Our target was a plasmid stabilization protein from an unclassified Novosphingobium, or possibly one domain of it. Its binding site spanned helices, strands and loops, mixing arginines with hydrophobic patches.

Here is the target: MHEVRISRQAQADLEEIQLRSLTEFGAPTTRAFMAGFDDIFARLKMYPLVGRVRPEYGRNVRSCLRAPYLVLYRFEADIVSIQRILHSSRRTEPLGKGEP

And the starting design, a 94-residue minibinder: MDKFEELEKIVEKYLGKKEAELFAKEIKEAREFNKKNPENAEEDIDDLVYDIGGLVKEALKNGKEDVLKDKKEAEEMLKELEKITTNKDLLKEQ

Co-folded model of the target and the binder:
């Protein structure tokens, strides 16, 4: 298994997703939905090269789908780094809002 | 039959129990979202096909025993996945 690290930006994305889901769907649905991201992270621990290559988002960036969200990650030096988790309405928006 | 249902049948047919259940859940959730937002359906199908096909290819390379019910069926599964997507280059390696 490989290490999975969640960037501060991806942590903020998850918190925003959780808040939106609570407002729209309530707590039980939100808990089940958020658990689906943990399932994706577990898959990436085992199979870091499974994701679709996404050079438009940067060097070594790959993605996995968790509709309506796209999980963007890098795999470098045996570490999976979760970079962003973007809603489908934001997939065409440029990255690079001054984030480190 | 819609393409999400076709994907569900493919993963149930070829994948081991654990992976089949996980992808069936992801496919079902994508299907529900796309009922309200049908404009994303083709891209979500392509992304699901890529994720599933990528898993099959990685499992063959890494020798993990429980991802596929039968490793000899991997090529047939990939052919069935290709038929679902309209992007014929989707499962080609970069």

Every structure and effect I describe came from a computer model's assessment of the interface, and none from measurement.

Two binder helices did most of the work. Helix 2 faced target D39, R43 and R66, while helix 3 ran past target R52, R54 and L65 toward Y47. Each variant was built on the best design so far, the parent sequence.

## Variant 1: E26Y

We began with E26Y, whose predicted binding was indistinguishable from that of the parent sequence. This helix 2 glutamate had formed a salt bridge with target R43, whereas tyrosine leaned against target R66. One contact may have compensated for the other. The swap was not kept.

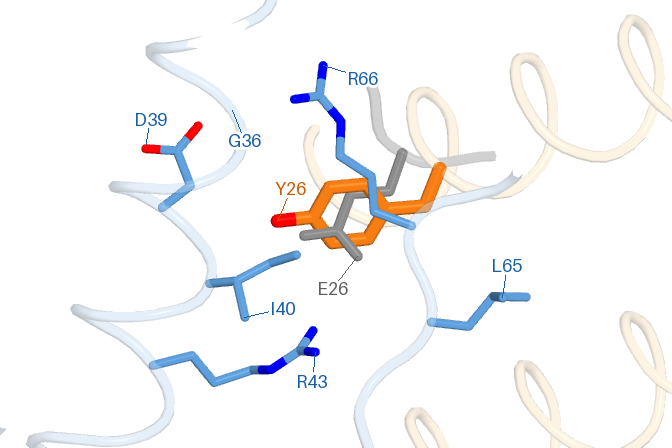
E26Y near target R43 and R66, with the old side chain gray, the new one orange and target residues blue. Dashes in these pictures mark polar contacts in a single prediction; a bond that most other predictions lack is treated as absent in the text.

## Variant 2: L48W+D51I

The L48W+D51I variant, set against the parent sequence, was a far weaker predicted binder. On helix 3, L48 had rested on target L65, while D51 touched target C64 and hydrogen-bonded to the L65 backbone. The variant could not be placed reliably. Added bulk or the missing hydrogen-bond acceptor could have been responsible.

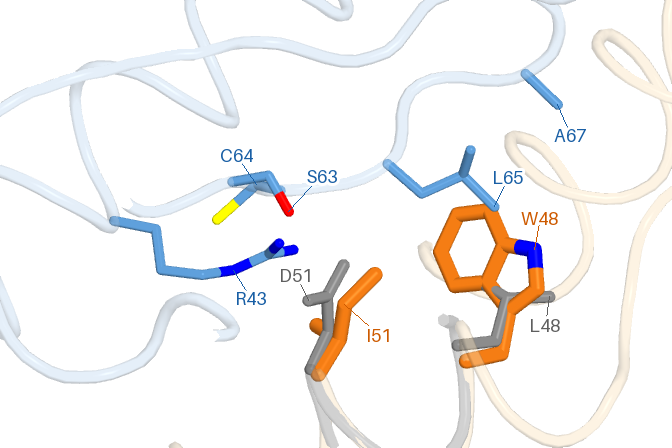
L48W+D51I laid onto the parent sequence's pose, beside target C64 and L65.

## Variant 3: E58Q+N62Q

Judged against the parent sequence, E58Q+N62Q conferred improved predicted binding. Further along helix 3, position 58 stayed against target Y47 and L49. Binder N62 had only grazed Y47, but the longer glutamine settled against it and hydrogen-bonded to the target M46 backbone. Binder A59 also met Y47. Extra reach may have helped, though neither swap was tested alone. Both were carried forward.

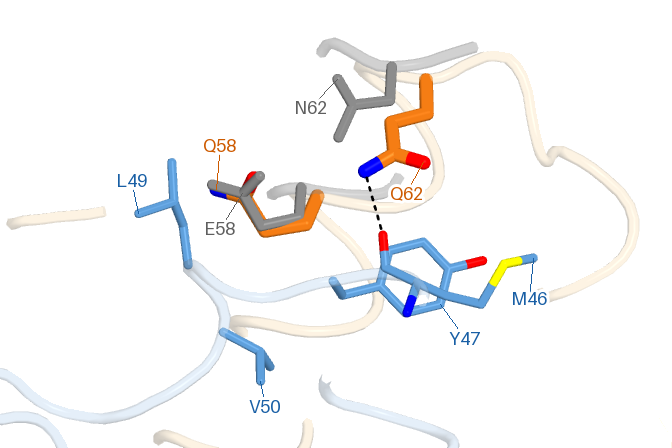
E58Q+N62Q beside target M46, Y47 and L49.

## Variant 4: E26P

Next came E26P, expected to be a far looser binder than the parent sequence. The salt bridge to target R43 dwindled to a faint touch, and binder L22 left target D39. Since tyrosine had managed without that bridge, I suspect proline disturbed helix 2.

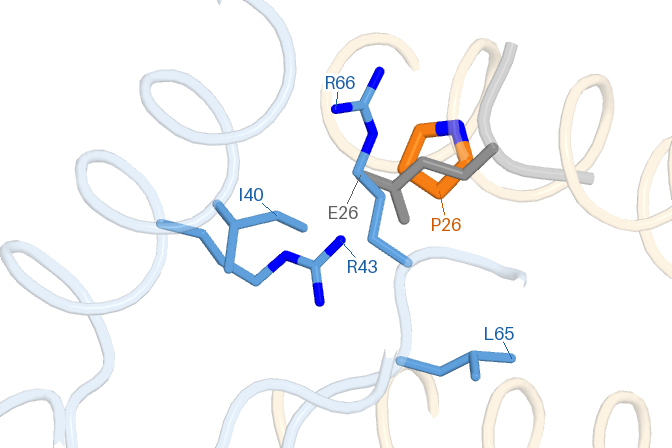
E26P beside target R43 and R66.

## Variant 5: E26Q+Q62Y

Set against the parent sequence, E26Q+Q62Y was modelled as a much weaker binder. Binder Q26 replaced the salt bridge to target R43 with a hydrogen bond. Binder Y62 gave up target M46 and Y47 and found no stable partner. That looked like the greater loss, but the swaps were not separated.

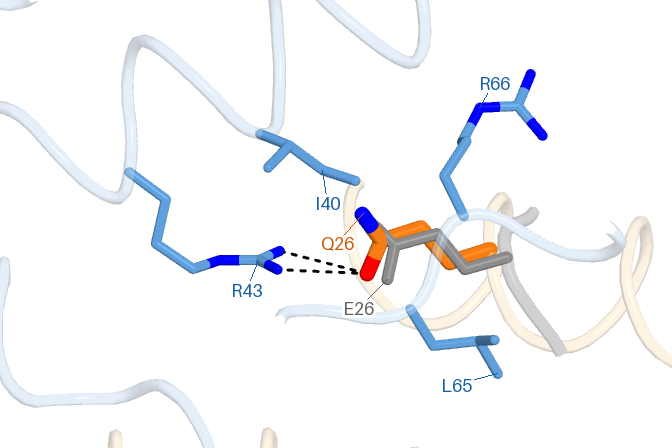
E26Q near target I40, R43 and R66.

## Variant 6: Q58L

Relative to the parent sequence, Q58L diminished predicted binding. Leucine kept target Y47 and L49 and added V50, but binder Q62 lost its hydrogen bond to the target M46 backbone. More hydrophobic contact apparently did not repay that loss.

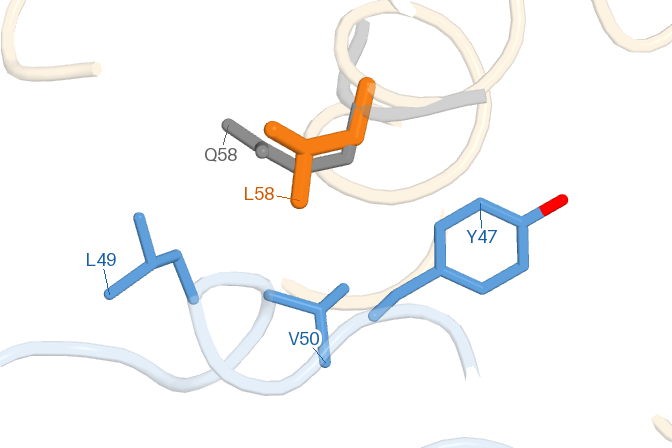
Q58L beside target Y47, L49 and V50.

## Variant 7: D44N

With D44N, predicted binding was looser than in the parent sequence. This helix 3 position stayed on target L65, but its salt bridge to target R91 became a hydrogen bond. Binder N40 and E43 also lost their links to target S88 and R54, respectively. The charge seemed useful while it had a partner.

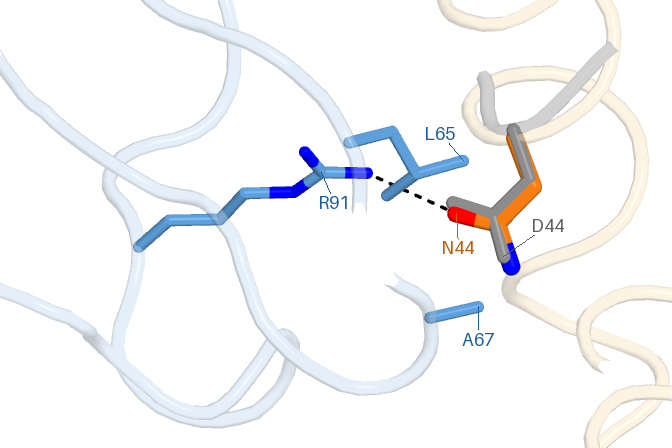
D44N with target L65, A67 and R91.

## Variant 8: E26K

The E26K variant was predicted to be a far weaker binder than the parent sequence. Glutamate had paired with target R43; with lysine, no dependable binding arrangement emerged. Neutral tyrosine had been tolerated, so repulsion from target R43 and R66 was a plausible cause.

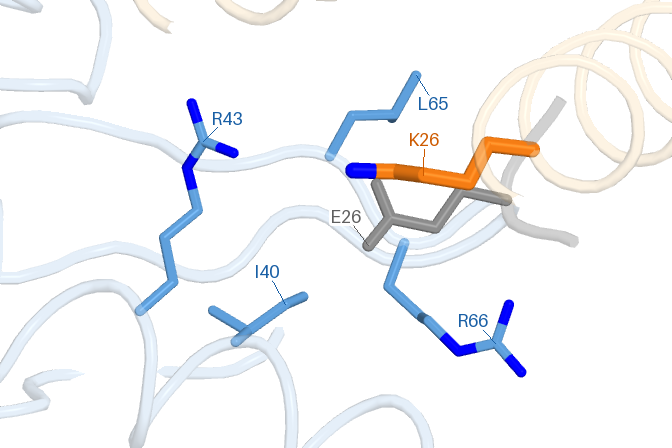
E26K near target R43, L65 and R66.

## Variant 9: D51E

Judged against the parent sequence, D51E improved computed binding. Glutamate preserved the hydrogen bond to the target L65 backbone and restored contact with target C64, which aspartate had lost by this stage. Binder E43 gained a salt bridge to target R52, binder Y50 reached target V50, and binder Q58 bonded to the target L49 backbone, although contacts from binder N40 and K64 lapsed. One extra methylene may have let helix 3 sit better. This swap joined the parent sequence.

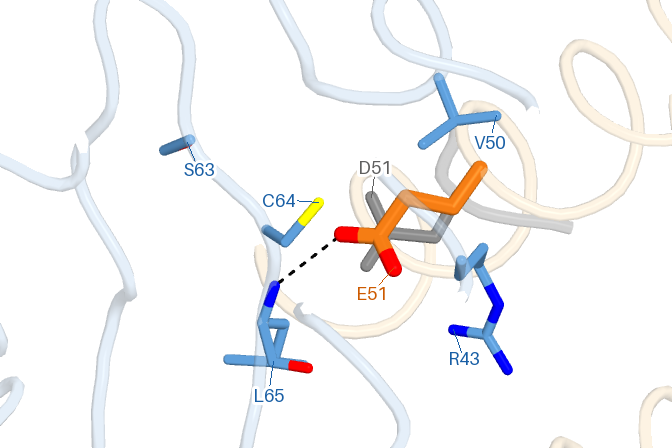
D51E beside target S63, C64 and L65.

## Variant 10: Y50F

Then came Y50F, indistinguishable from the parent sequence in modelled binding. Either ring on helix 3 lay against target V50, G51 and R52, suggesting that the hydroxyl added little. Tyrosine stayed.

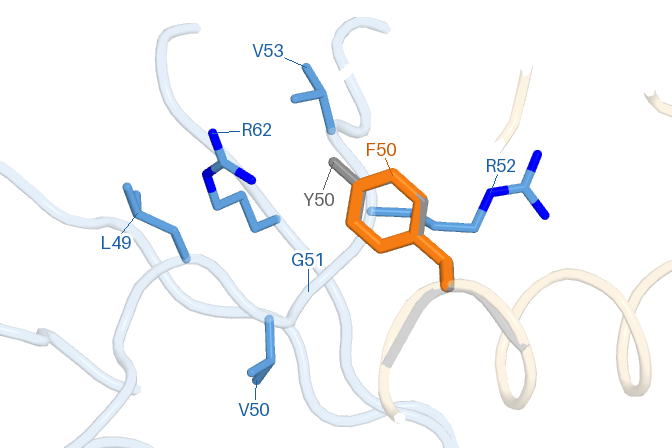
Y50F against target V50, G51 and R52.

## Variant 11: A30L

The A30L variant, set against the parent sequence, was a weaker predicted binder. On helix 2, alanine had just brushed target L65 and A67. Leucine made fuller contact with L65, but binder L48 lost its own, and binder F33 left target H87. The larger side chain may have crowded its neighbors.

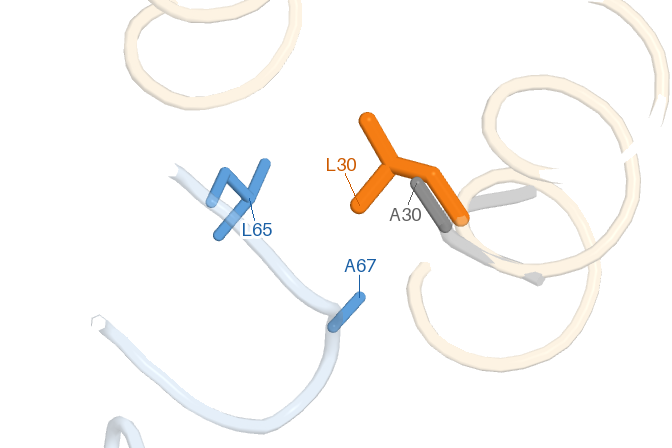
A30L beside target L65 and A67.

## Variant 12: D44N

Tried on the updated parent sequence, D44N conferred no clear change in predicted binding. Both side chains touched target L65, and aspartate now had no salt bridge with target R91 to lose. That probably explained the difference from its earlier outing: a swap's cost depends on its setting. Aspartate stayed.

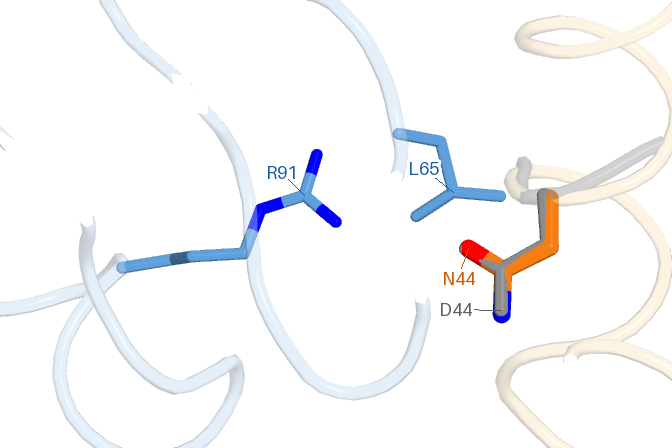
D44N near target L65 and R91.

## Variant 13: E51R+Q58P

For E51R+Q58P, predicted binding was much looser than for the parent sequence. Arginine kept the target C64 and L65 contacts but brought positive charge near target R43. Proline let go of target Y47 and L49 and may have distorted helix 3. Either swap could have done the damage.

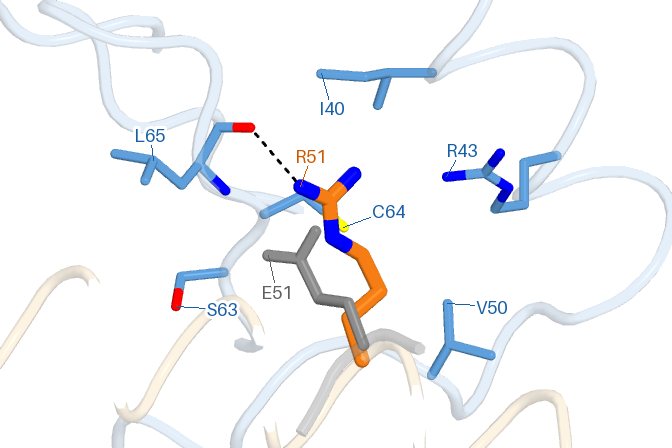
E51R with target R43, C64 and L65.

## Variant 14: E29H

Set against the parent sequence, E29H was modelled as an equivalent binder. This helix 2 position traded a salt bridge with target R66 for packing against target F33, R66 and A67, plus a hydrogen bond to the A67 backbone. The trade appeared even, and glutamate remained.

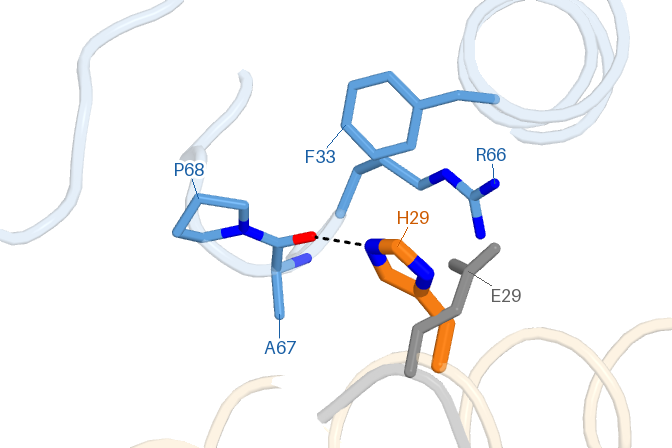
E29H among target F33, R66 and A67.

## Variant 15: F23L

Compared with the parent sequence, F23L left predicted binding about the same. The helix 2 phenylalanine had lain against target R43, which leucine scarcely reached, so that contact seemed dispensable. The swap was not adopted.

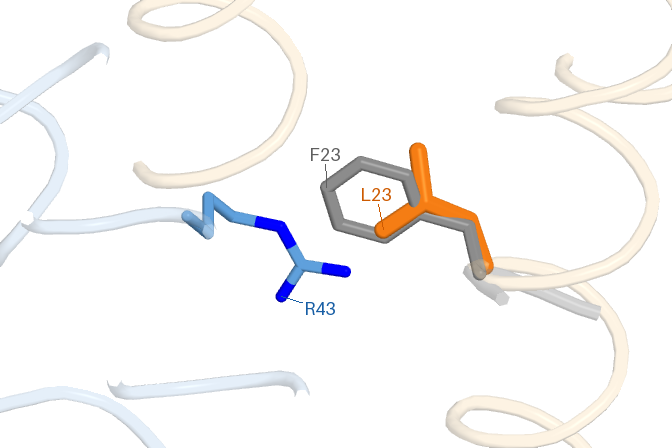
F23L beside target R43.

## Variant 16: A30I+Q62R

The A30I+Q62R variant was predicted to be a looser binder than the parent sequence. Isoleucine pressed on target L65 and A67, which alanine had hardly touched, and binder L48 again lost L65. Arginine abandoned target M46 and Y47 and merely skimmed target H2. Both echoed earlier losses, though their shares could not be separated.

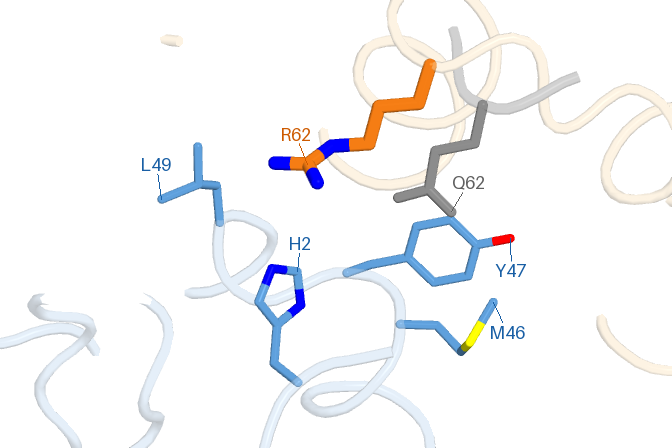
Q62R with target H2, M46 and Y47.

## Variant 17: D46Q

The D46Q variant was computed to bind about as well as the parent sequence. On helix 3, a marginal contact with target R52 became a hydrogen bond. The contacts did not explain why this brought no gain. Aspartate was retained.

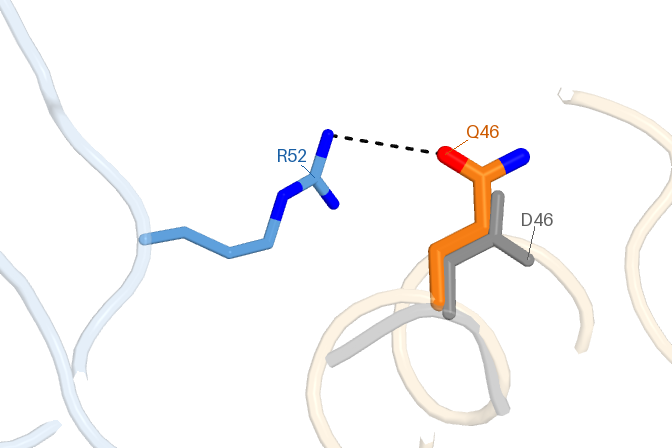
D46Q beside target R52.

## Variant 18: E51R+L55F

Judged against the parent sequence, E51R+L55F greatly diminished predicted binding. Arginine again held the target L65 backbone while sitting near target R43, and binder D47 lost its salt bridge to target R52. On helix 3, L55 had touched target R43 and Y47; phenylalanine kept only Y47. Both E51R variants suggested charge repulsion, but neither isolated it.

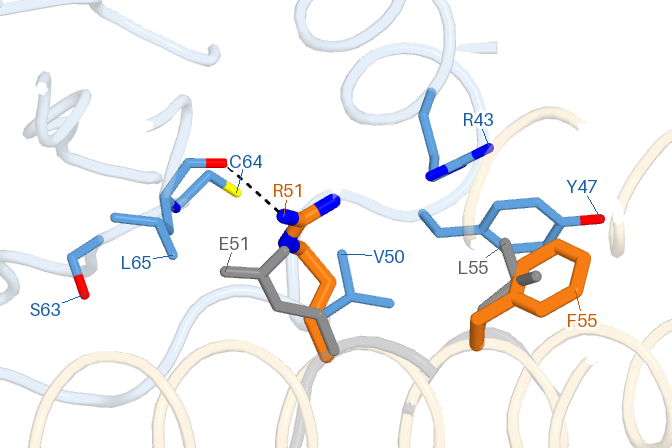
E51R+L55F near target R43, Y47, C64 and L65.

## What the target asked for

The best design was E58Q+N62Q+D51E, predicted to bind far better than the start, with a confidently modelled interface.

Here is its sequence: MDKFEELEKIVEKYLGKKEAELFAKEIKEAREFNKKNPENAEEDIDDLVYEIGGLVKQALKQGKEDVLKDKKEAEEMLKELEKITTNKDLLKEQ

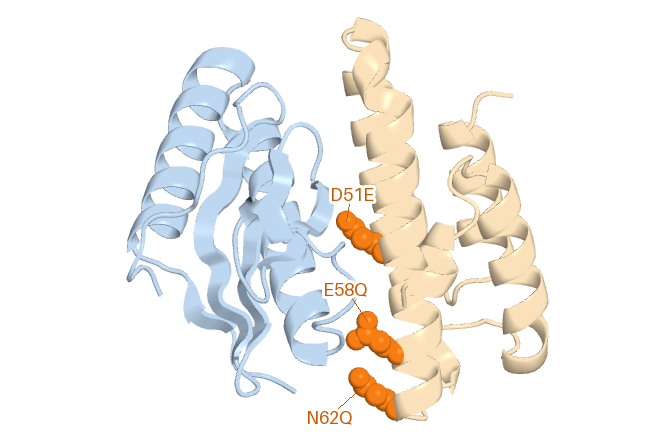
The final complex, with the target pale blue, the binder pale orange and side chains changed from the start as orange spheres.

So what did the predictions favor? Helix 3 carried the gains. At binder position 51, they favored glutamate, reaching target C64 and the L65 backbone. At 58 and 62, they favored a pair of glutamines, lying on target Y47 and bonding to the nearby backbone. Acidic binder E43 and D47 met target R52 and R54, though neither was varied. Binder L48 and L55 supplied hydrophobic packing, and either tyrosine or phenylalanine served at 50.

On helix 2, the predictions accepted glutamate or tyrosine at 26, glutamate or histidine at 29, and phenylalanine or leucine at 23, but preferred a small alanine at 30.

They disfavored proline or lysine at binder position 26, leucine at 30 or 58, and neutralizing D44 while it paired with target R91. With less certainty, because the swaps came in pairs, they also argued against tryptophan at 48, isoleucine or arginine at 51, proline at 58, and tyrosine or arginine at 62. Overall, they favored an acidic face with polar side chains long enough to reach the target's backbone, and no added positive charge near target R43.